Antibody Fv variants against S-adenosylmethionine tRNA ribosyltransferase

The target is a bacterial S-adenosylmethionine tRNA ribosyltransferase.

Target sequence: MTKGNQIEAEIRRQTREHGPQASICPSEVARALAAPPPSEEWRTLLSAVRRAAVRLAEAGEIDILRKGKPADSATAKGVIRLRLRPPPDPA

Starting antibody Fv, with the heavy and light chains each numbered sequentially: VH: QVQLQQWGAGLLKPSETLSLTCAVYGGSFSKYDWSWIRQPPGKGLEWIGEISGSPTPFRNPSLKSRVTMSVDTSKNQFSLKVSSVTAADTAVYFCARHTEEGLDFDVWGKGTTVTVSS VL: QSVLTQPPSASGTPGQRVSISCSGSSSNIGDNDVWWYQQLPGTAPKLLIFDDDERPSGVPDRFSGSKSGTSASLAISGLRSEDEADYYCAAPDSSTSANVFGTGTKVTVL

In silico complex, binder last:
């Protein structure tokens, strides 16, 4: 499993755990995946977490939030949060 | 209402180890990240590093060979050590809390003046 | 260590608008949000602006932030004597993974 696939899986796990009414920050994902202290790897993972979040958002699985509002990958710079996109209504 | 109280030795000789402690009152320790920031006399602010309650540190690469940070969750305290100090380490040292991702330092200690004799 | 450059000073008379620039690079301001801090003499810094242009509760709306490219700006409209302080921008730097503060600007009210 590639590192990117591991990061996507952790984003899915955490966003599903918090549900579509709450959000998580990318640092929570990075910390969960990084080597334990005294390692400082978690902070260097943030770019990879952002890239994985973009892939999941483009796939329709999550929202990337900028200042509390959904943003697309072209405008998702700076501080972001991640949120589960609710499944479609059962018809 | 969250408050940070900080203490430690204020006068050091070259080569000694600086040691500071910051205690957190009136708020969640484990939910937030905690930073140390210093300010040499008449100069600007320098971020030293951060640590979470679990603990997950990150130190400024410019200082990291000499910096150790730790937490004591039973006392809601976090600490800074800077080894091998020189006159360049003379500064006011602040502890501060992150409220969100990024640089949201919304609660600060009052500062501890550390002087390294020449 | 600081890669965020600010003018060392700025001044105005009461009621004027004062602007403070903060110049960085693509790895800091270009890729990230900018924070601003006010530091009154003898005190700890106070968060003034977060996420480029948002104010914490209790910060007057005469303080505003903006960002364009690799530069940010803090504006103080309706300048008051209590605004006399040092002001710092701050941003993460993606190339070092560290946080950096600007060089600082002393605002003087004439």
């Amino acid at each position: 499993m590639t590192k990117g696939n591991q990061i996507e899986a952790e984003i899915r796990r955490q966003t599903r755990e918090h549900g579509p009414q709450a959000s998580i920050c990318p640092s929570e994902v990075a910390r969960a995946l990084a080597a334990p202290p005294p390692s400082e790897e978690w902070r260097t993972l943030l770019s990879a977490v952002r890239r994985a979040a973009v892939r999941l958002a483009e796939a329709g699985e999550i929202d990337i939030l900028r200042k509390g509002k959904p943003a697309d990958s072209a405008t998702a710079k700076g501080v972001i949060r991640l949120r589960l996109r609710p499944p479609p209504d059962p018809a | 209402q969250v408050q940070l109280q900080q203490w430690g030795a204020g006068l050091l000789k070259p080569s000694e180890t600086l040691s500071l402690t910051c205690a957190v009152y009136g708020g969640s320790f484990s939910k937030y990240d905690w930073s140390w920031i210093r300010q040499p006399p008449g100069k600007g602010l320098e971020w030293i590093g951060e640590i979470s309650g679990s603990p997950t540190p990150f130190r400024n690469p410019s200082l990291k060979s000499r910096v150790t940070m730790s937490v004591d969750t039973s006392k809601n305290q976090f600490s800074l050590k800077v080894s091998s100090v020189t006159a360049a380490d003379t500064a006011v040292y602040f502890c501060a809390r992150h409220t969100e991702e990024g640089l949201d330092f919304d609660v600060w200690g009052k500062g501890t003046t550390v002087t390294v004799s020449s | 260590q600081s890669v965020l450059t600010q003018p060392p000073s700025a001044s105005g008379t009461p009621g004027q608008r004062v602007s403070i620039s903060c110049s960085g690079s693509s790895s800091n301001i270009g890729d990230n949000d900018v924070w601003w801090y006010q530091q009154l003499p003898g005190t700890a810094p106070k968060l003034l602006i977060f996420d480029d242009d948002e104010r914490p509760s209790g910060v007057p709306d005469r303080f505003s932030g903006s960002k364009s490219g690799t530069s940010a700006s803090l504006a103080i409209s309706g300048l008051r004597s209590e605004d006399e302080a040092d002001y710092y921008c701050a941003a993460p730097d993606s190339s070092t993974s560290a946080n950096v503060f600007g060089t600082g600007t002393k605002v003087t009210v004439l």

Every structure and binding outcome here comes from computation rather than from laboratory measurement.

Would mutating heavy Arg59 to Lys disrupt binding to the target? Yes, binding is predicted to weaken. This CDR-H2 mutation keeps the positive charge but trades a broad guanidinium group for a compact amine. Neither version can be placed reliably on the target, so there are no contacts to explain the difference. The starting design remains the parent sequence, the best so far and the one on which the next trial is built.

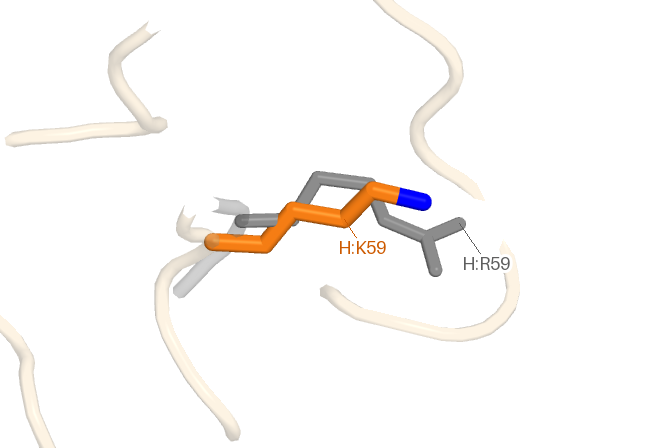
Heavy Arg59 to Lys, with the old binder laid onto the new pose, the old side chain gray and the new one orange; target residues are blue in close-ups, though none is near enough to draw here. Dashes in these pictures mark polar contacts in a single prediction; the text follows the consensus of the predictions, so the two can differ.

Imagine a binder that differs from the parent sequence only by light Asp51 to Lys. How would its affinity compare? Its predicted affinity is lower. The mutation turns a negative charge in CDR-L2 into a positive one on a longer side chain. Again neither model settles on a dependable binding position, which leaves the cause open. Light Asp51 stays.

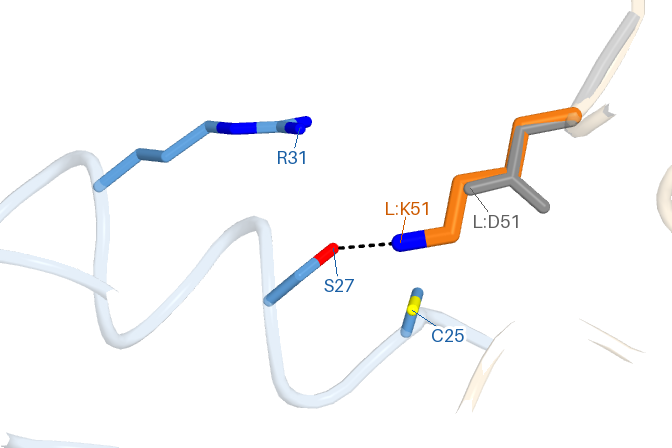
Light Asp51 to Lys, with the old binder laid onto the new pose and target Cys25, Ser27 and Arg31 drawn.

Put plainly, does light Ser97 to His help or harm binding? It is predicted to help. With serine at this CDR-L3 position the binder has no reliable placement, and with histidine it gains one. Light His97 hydrogen bonds through its backbone to target Arg43 and rests against target Thr44. Serine has the same backbone, so the likely advantage is the larger surface that the imidazole ring offers the target's helix. The mutation joins the parent sequence.

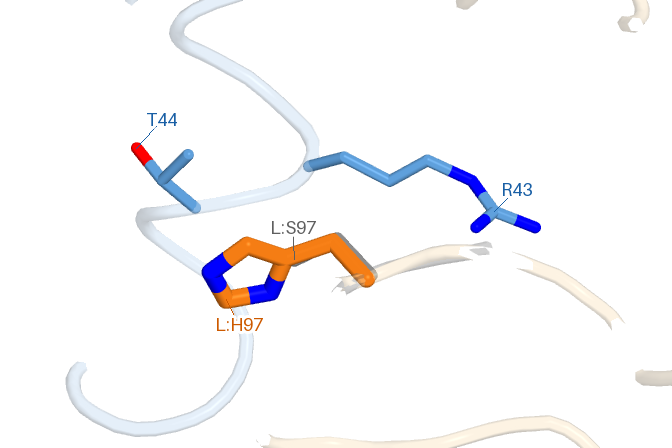
Light Ser97 to His, beside target Arg43 and Thr44.

Is light Gly30 to Ala worth making? Not for binding, where little change is expected. Both glycine and alanine at this CDR-L1 position only graze target Lys77, so the added methyl group has little to work with. Elsewhere, heavy Thr56 loses its hydrogen bond to target Arg31 and its contact with target Pro37, at no evident net cost. The parent sequence keeps glycine.

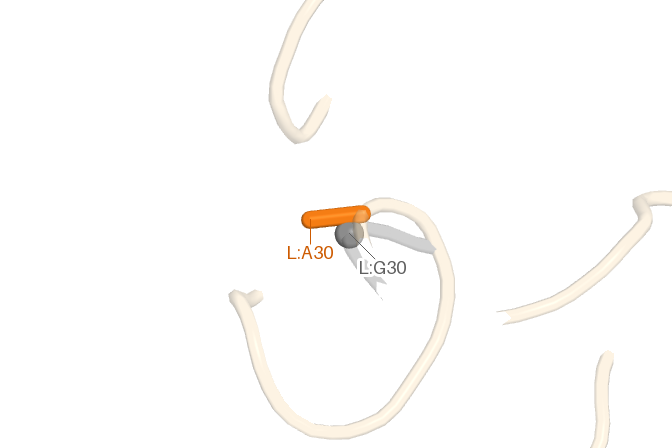
Light Gly30 to Ala, with no target residue near enough to draw.

Would heavy Arg59 to Leu disrupt binding? Yes, and the predicted loss is large. In the parent sequence, the arginine lies against target Glu40, forms a salt bridge with it and adds a backbone hydrogen bond. Leucine is shorter and has no charge to pair with a carboxylate, and the variant has no trustworthy placement. Losing the salt bridge probably matters, although the earlier lysine result suggests that arginine's shape counts as well as its charge. Arginine stays.

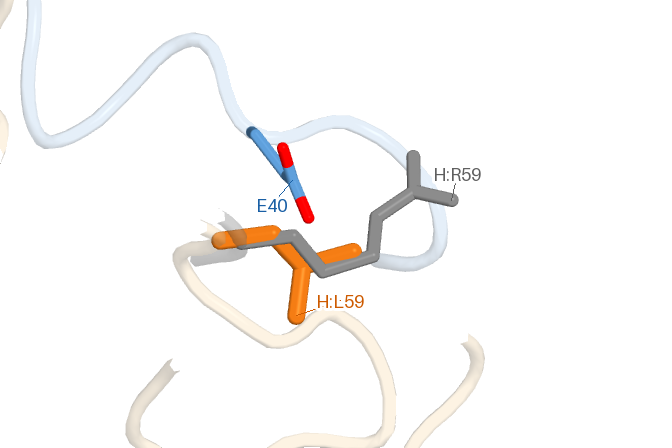
Heavy Arg59 to Leu near target Glu40, with the variant laid onto the earlier design's pose.

Suppose the only change is heavy Phe58 to Tyr. How does affinity compare with that of the parent sequence? It is predicted to be lower. The phenylalanine, in CDR-H2, nestles against target Glu40 and Arg43, whereas the tyrosine variant cannot be positioned with confidence. Tyrosine adds just a hydroxyl group, which may lack room or a hydrogen-bonding partner at this spot. The mutation is dropped.

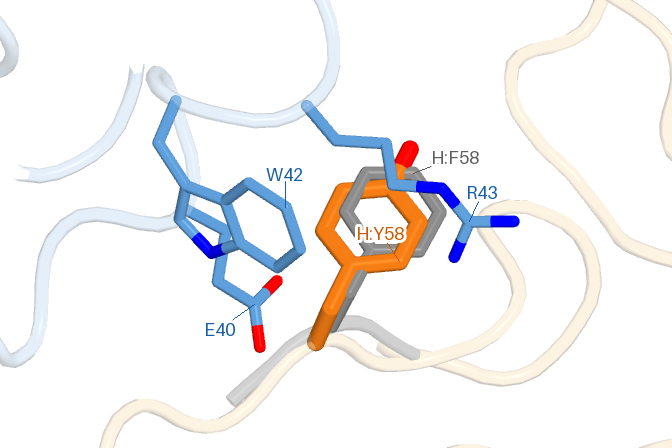
Heavy Phe58 to Tyr, with target Glu40, Trp42 and Arg43.

Does light Asp51 to Ile help or harm? It helps, by a large predicted margin. The aspartate's only contact is a backbone hydrogen bond to target Lys67. Isoleucine instead presses against both Lys67 and Val79 of the target, while heavy Thr56 gives up its contact with target Pro37. A valine and the hydrocarbon stem of a lysine make a nonpolar surface, which plausibly suits a branched hydrophobic side chain better than either aspartate or the lysine tried earlier. Light Ile51 is carried forward alongside light His97.

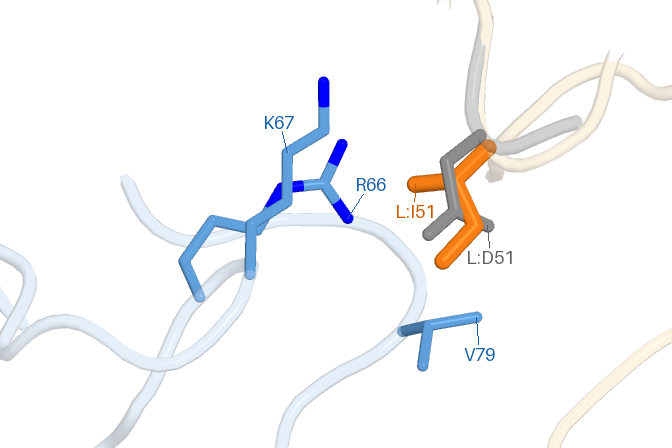
Light Asp51 to Ile, with target Arg66, Lys67 and Val79.

Consider light His97 to Ala. Is it worth it? Probably not, as binding is predicted to fall. In the current parent sequence, the histidine touches both Arg43 and Thr44 of the target. Alanine preserves the backbone hydrogen bond and the packing with Arg43 but no longer reaches Thr44. Alanine and serine both trail histidine, which suggests that this position needs enough side chain to cover the threonine. Histidine stays.

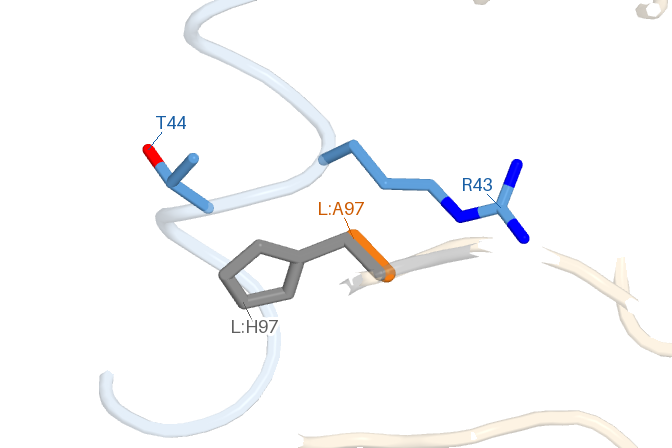
Light His97 to Ala, beside target Arg43 and Thr44.

Would heavy Pro57 to His disrupt binding? No, it is predicted to enhance it. The proline, in CDR-H2, sits against target Pro37 and makes a backbone hydrogen bond to target Trp42. Histidine keeps that bond, shifts its packing to target Pro38 and Glu40, and adds a hydrogen bond to Glu40. Unlike proline, an imidazole can donate a hydrogen bond, so the gain may come from a further hold on a residue already engaged by heavy Phe58 and Arg59. Heavy His57 enters the parent sequence.

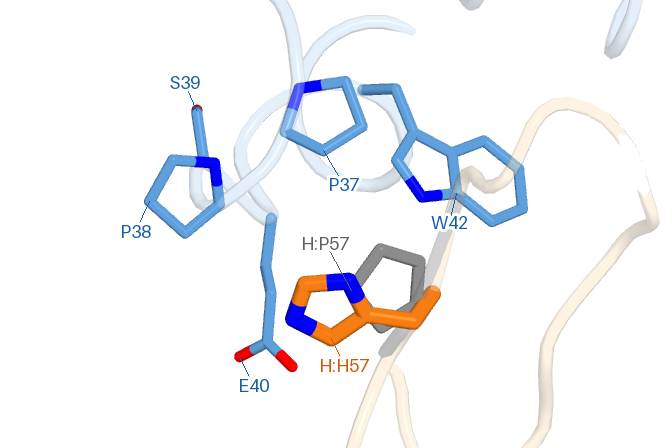
Heavy Pro57 to His, with target Pro37, Pro38, Ser39, Glu40 and Trp42.

Picture the parent sequence with light Ile51 mutated to Trp. How would its affinity compare? The computed affinity is far lower. Isoleucine here fits against target Lys67 and Val79 and, in this parent sequence, also makes a backbone hydrogen bond to Lys67. With tryptophan, no convincing complex emerges. Hydrophobic character alone is apparently not enough, and the rigid indole may be too big for the space. Isoleucine is retained.

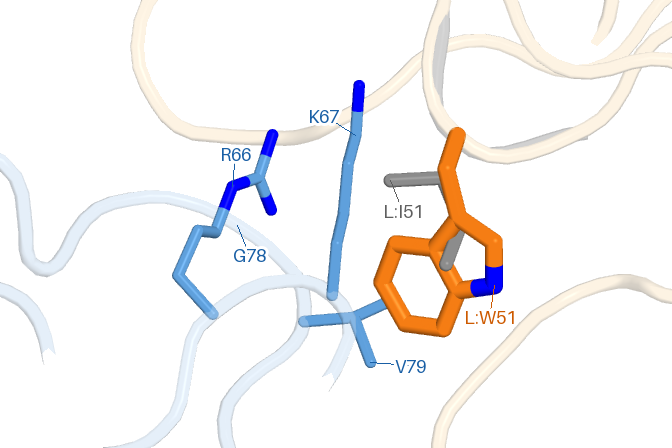
Light Ile51 to Trp, with the variant laid onto the earlier design's pose and target Arg66, Lys67, Gly78 and Val79 drawn.

In plain terms, does heavy Phe58 to Pro help or harm? It harms predicted binding severely. Proline removes the aromatic ring that lies against target Glu40 and Arg43, and it restricts the backbone between two residues whose own backbones hydrogen bond to the target. Either effect could be responsible, and the variant's placement is too uncertain to separate them. Phenylalanine stays.

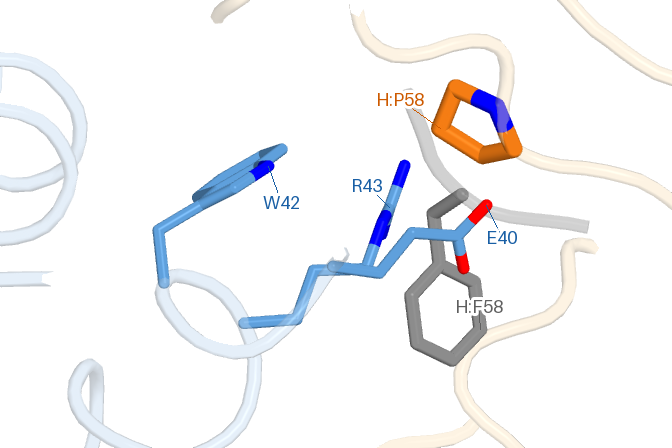
Heavy Phe58 to Pro, with target Glu40, Trp42 and Arg43.

What about heavy Arg59 to His: is that worthwhile? Probably not, since a steep fall in binding is predicted. Arginine supplies a salt bridge and a backbone hydrogen bond to target Glu40, and the histidine variant has no well-defined binding position. Histidine is shorter and mostly uncharged at neutral pH, so it is likely a poor substitute in that ion pair. Arginine, which has now outranked lysine, leucine and histidine, remains.

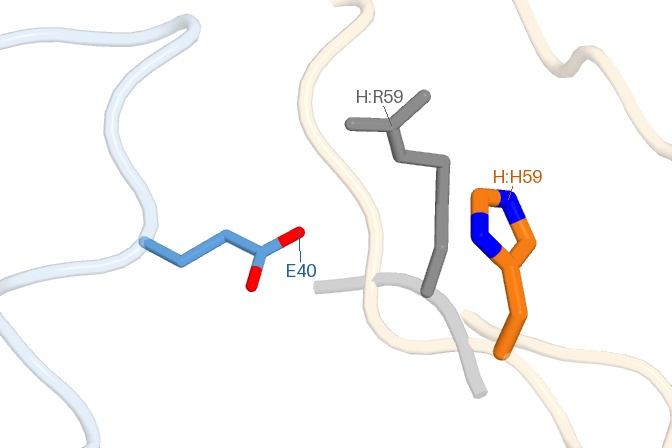
Heavy Arg59 to His, beside target Glu40.

Would light Gly30 to Trp disrupt binding? No, modelled binding looks undisturbed. Where glycine only brushes target Lys77, tryptophan is long enough to lie against it, yet the extra contact brings no clear benefit. Taken with the alanine result, this suggests a position at the rim of the interface, with room for bulk but little reward for it. The parent sequence is unchanged.

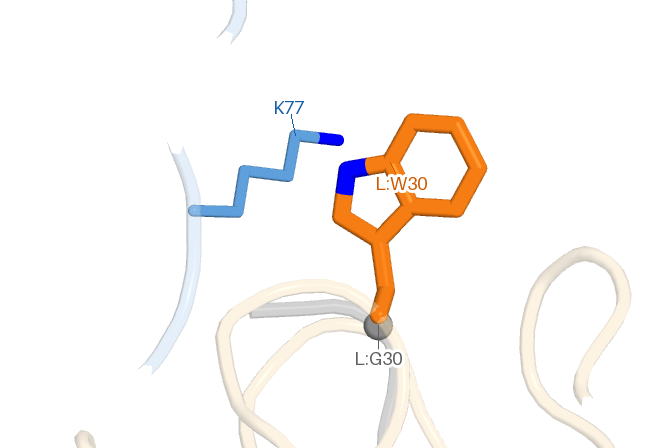
Light Gly30 to Trp, beside target Lys77.

Imagine light Asn32 to Arg as the sole difference from the parent sequence. Where would affinity stand? It is expected to be lower. The asparagine, in CDR-L1, makes only glancing contact with target Gly78. Arginine reaches farther and brings its positive charge close to target Arg50, so repulsion is a reasonable explanation. Heavy Glu100 also loses its packing against target Glu28, which may contribute. Asparagine is kept.

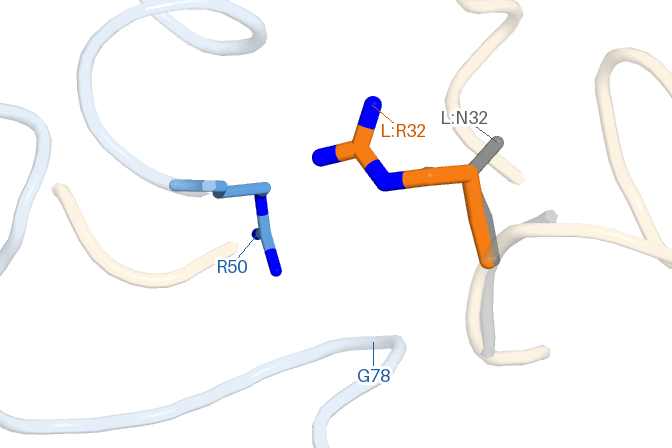
Light Asn32 to Arg, with target Arg50 and Gly78.

Is heavy Thr56 to Met a help or a harm to binding? It is predicted to do considerable harm. The threonine, in CDR-H2, both touches target Arg31 and hydrogen bonds to it. Methionine is longer and has no hydroxyl, and the variant cannot be placed reliably. The hydrogen bond disappears without evident cost in the light Gly30 to Ala trial, so its loss may not be the whole explanation, and crowding by the longer side chain could also matter. Threonine stays.

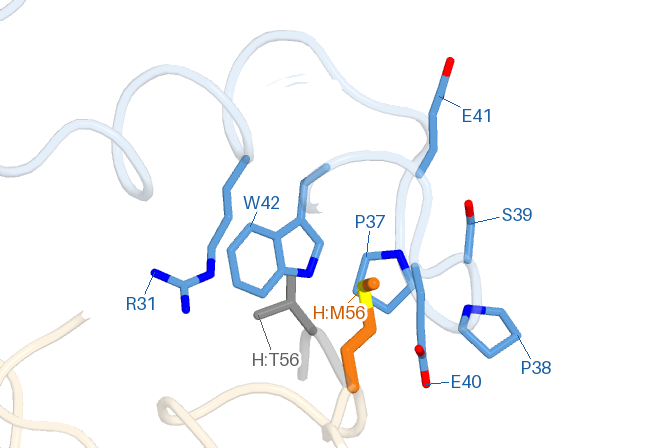
Heavy Thr56 to Met, with target Arg31 and the stretch from Pro37 to Trp42.

With light Ile51 and heavy His57 now in place, is heavy Phe58 to Tyr worth making? Probably not, for binding is predicted to drop sharply. Phenylalanine still rests against target Glu40 and Arg43, and tyrosine again leaves the complex without a dependable arrangement. The penalty is larger than it is against the earlier parent sequence, so the gains elsewhere do not appear to make the hydroxyl any easier to accommodate. Phenylalanine remains.

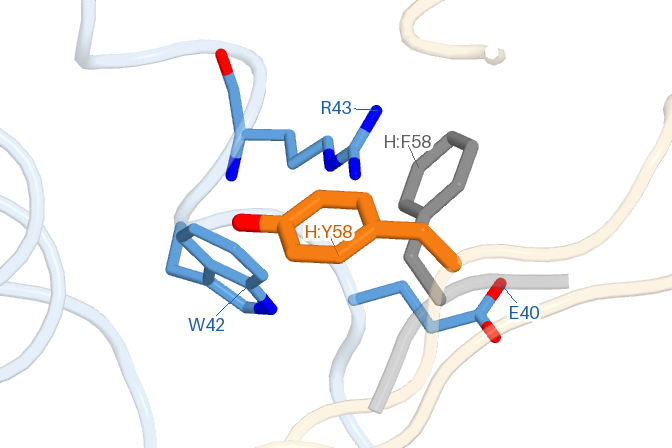
Heavy Phe58 to Tyr, with the variant laid onto the earlier design's pose and target Glu40, Trp42 and Arg43 drawn.

The best design overall combines light Ser97 to His, light Asp51 to Ile and heavy Pro57 to His. Its predicted binding is far better than that of the starting design, and its interface is modelled with moderate confidence.

Its sequence is: VH: QVQLQQWGAGLLKPSETLSLTCAVYGGSFSKYDWSWIRQPPGKGLEWIGEISGSPTHFRNPSLKSRVTMSVDTSKNQFSLKVSSVTAADTAVYFCARHTEEGLDFDVWGKGTTVTVSS VL: QSVLTQPPSASGTPGQRVSISCSGSSSNIGDNDVWWYQQLPGTAPKLLIFIDDERPSGVPDRFSGSKSGTSASLAISGLRSEDEADYYCAAPDSSTHANVFGTGTKVTVL

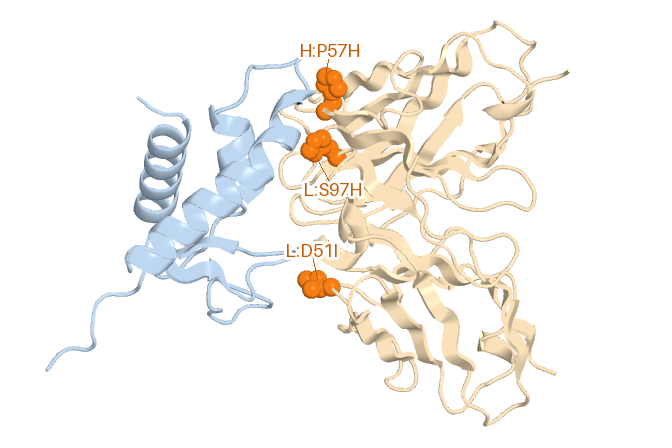
The whole final complex, with the target pale blue, the binder pale orange and the side chains that differ from the start as orange spheres.

Against this target, the predictions favor a heavy CDR-H2 closely matched to the region around target Glu40. That means histidine at heavy 57 to hydrogen bond with Glu40, phenylalanine at heavy 58 to lie against it and target Arg43, and arginine at heavy 59 for the salt bridge, with a compact threonine at heavy 56 meeting target Arg31. On the light chain, they favor a medium-sized hydrophobic residue, isoleucine, at position 51 against target Lys67 and Val79, and histidine at position 97 to reach target Thr44. Light Trp35 also covers target Val79.

Around these positions, the model pairs acidic binder residues with the target's basic ones. Heavy Asp33 and Glu100 form salt bridges with target Arg31, heavy Glu50 with Arg43, and heavy Glu101 with Arg81. Light Asp33 and Asp52 pair with target Arg66, and light Asp53 and Glu54 with Lys67. No trial tests these residues or light Trp35, so their individual worth is unknown.

The predictions argue against lysine, leucine or histidine at heavy 59, tyrosine or proline at heavy 58, and methionine at heavy 56. They also disfavor a charged or very bulky side chain at light 51, a small one at light 97, and arginine at light 32, near target Arg50. Enlarging light 30 is tolerated, but no gain in binding is expected from it.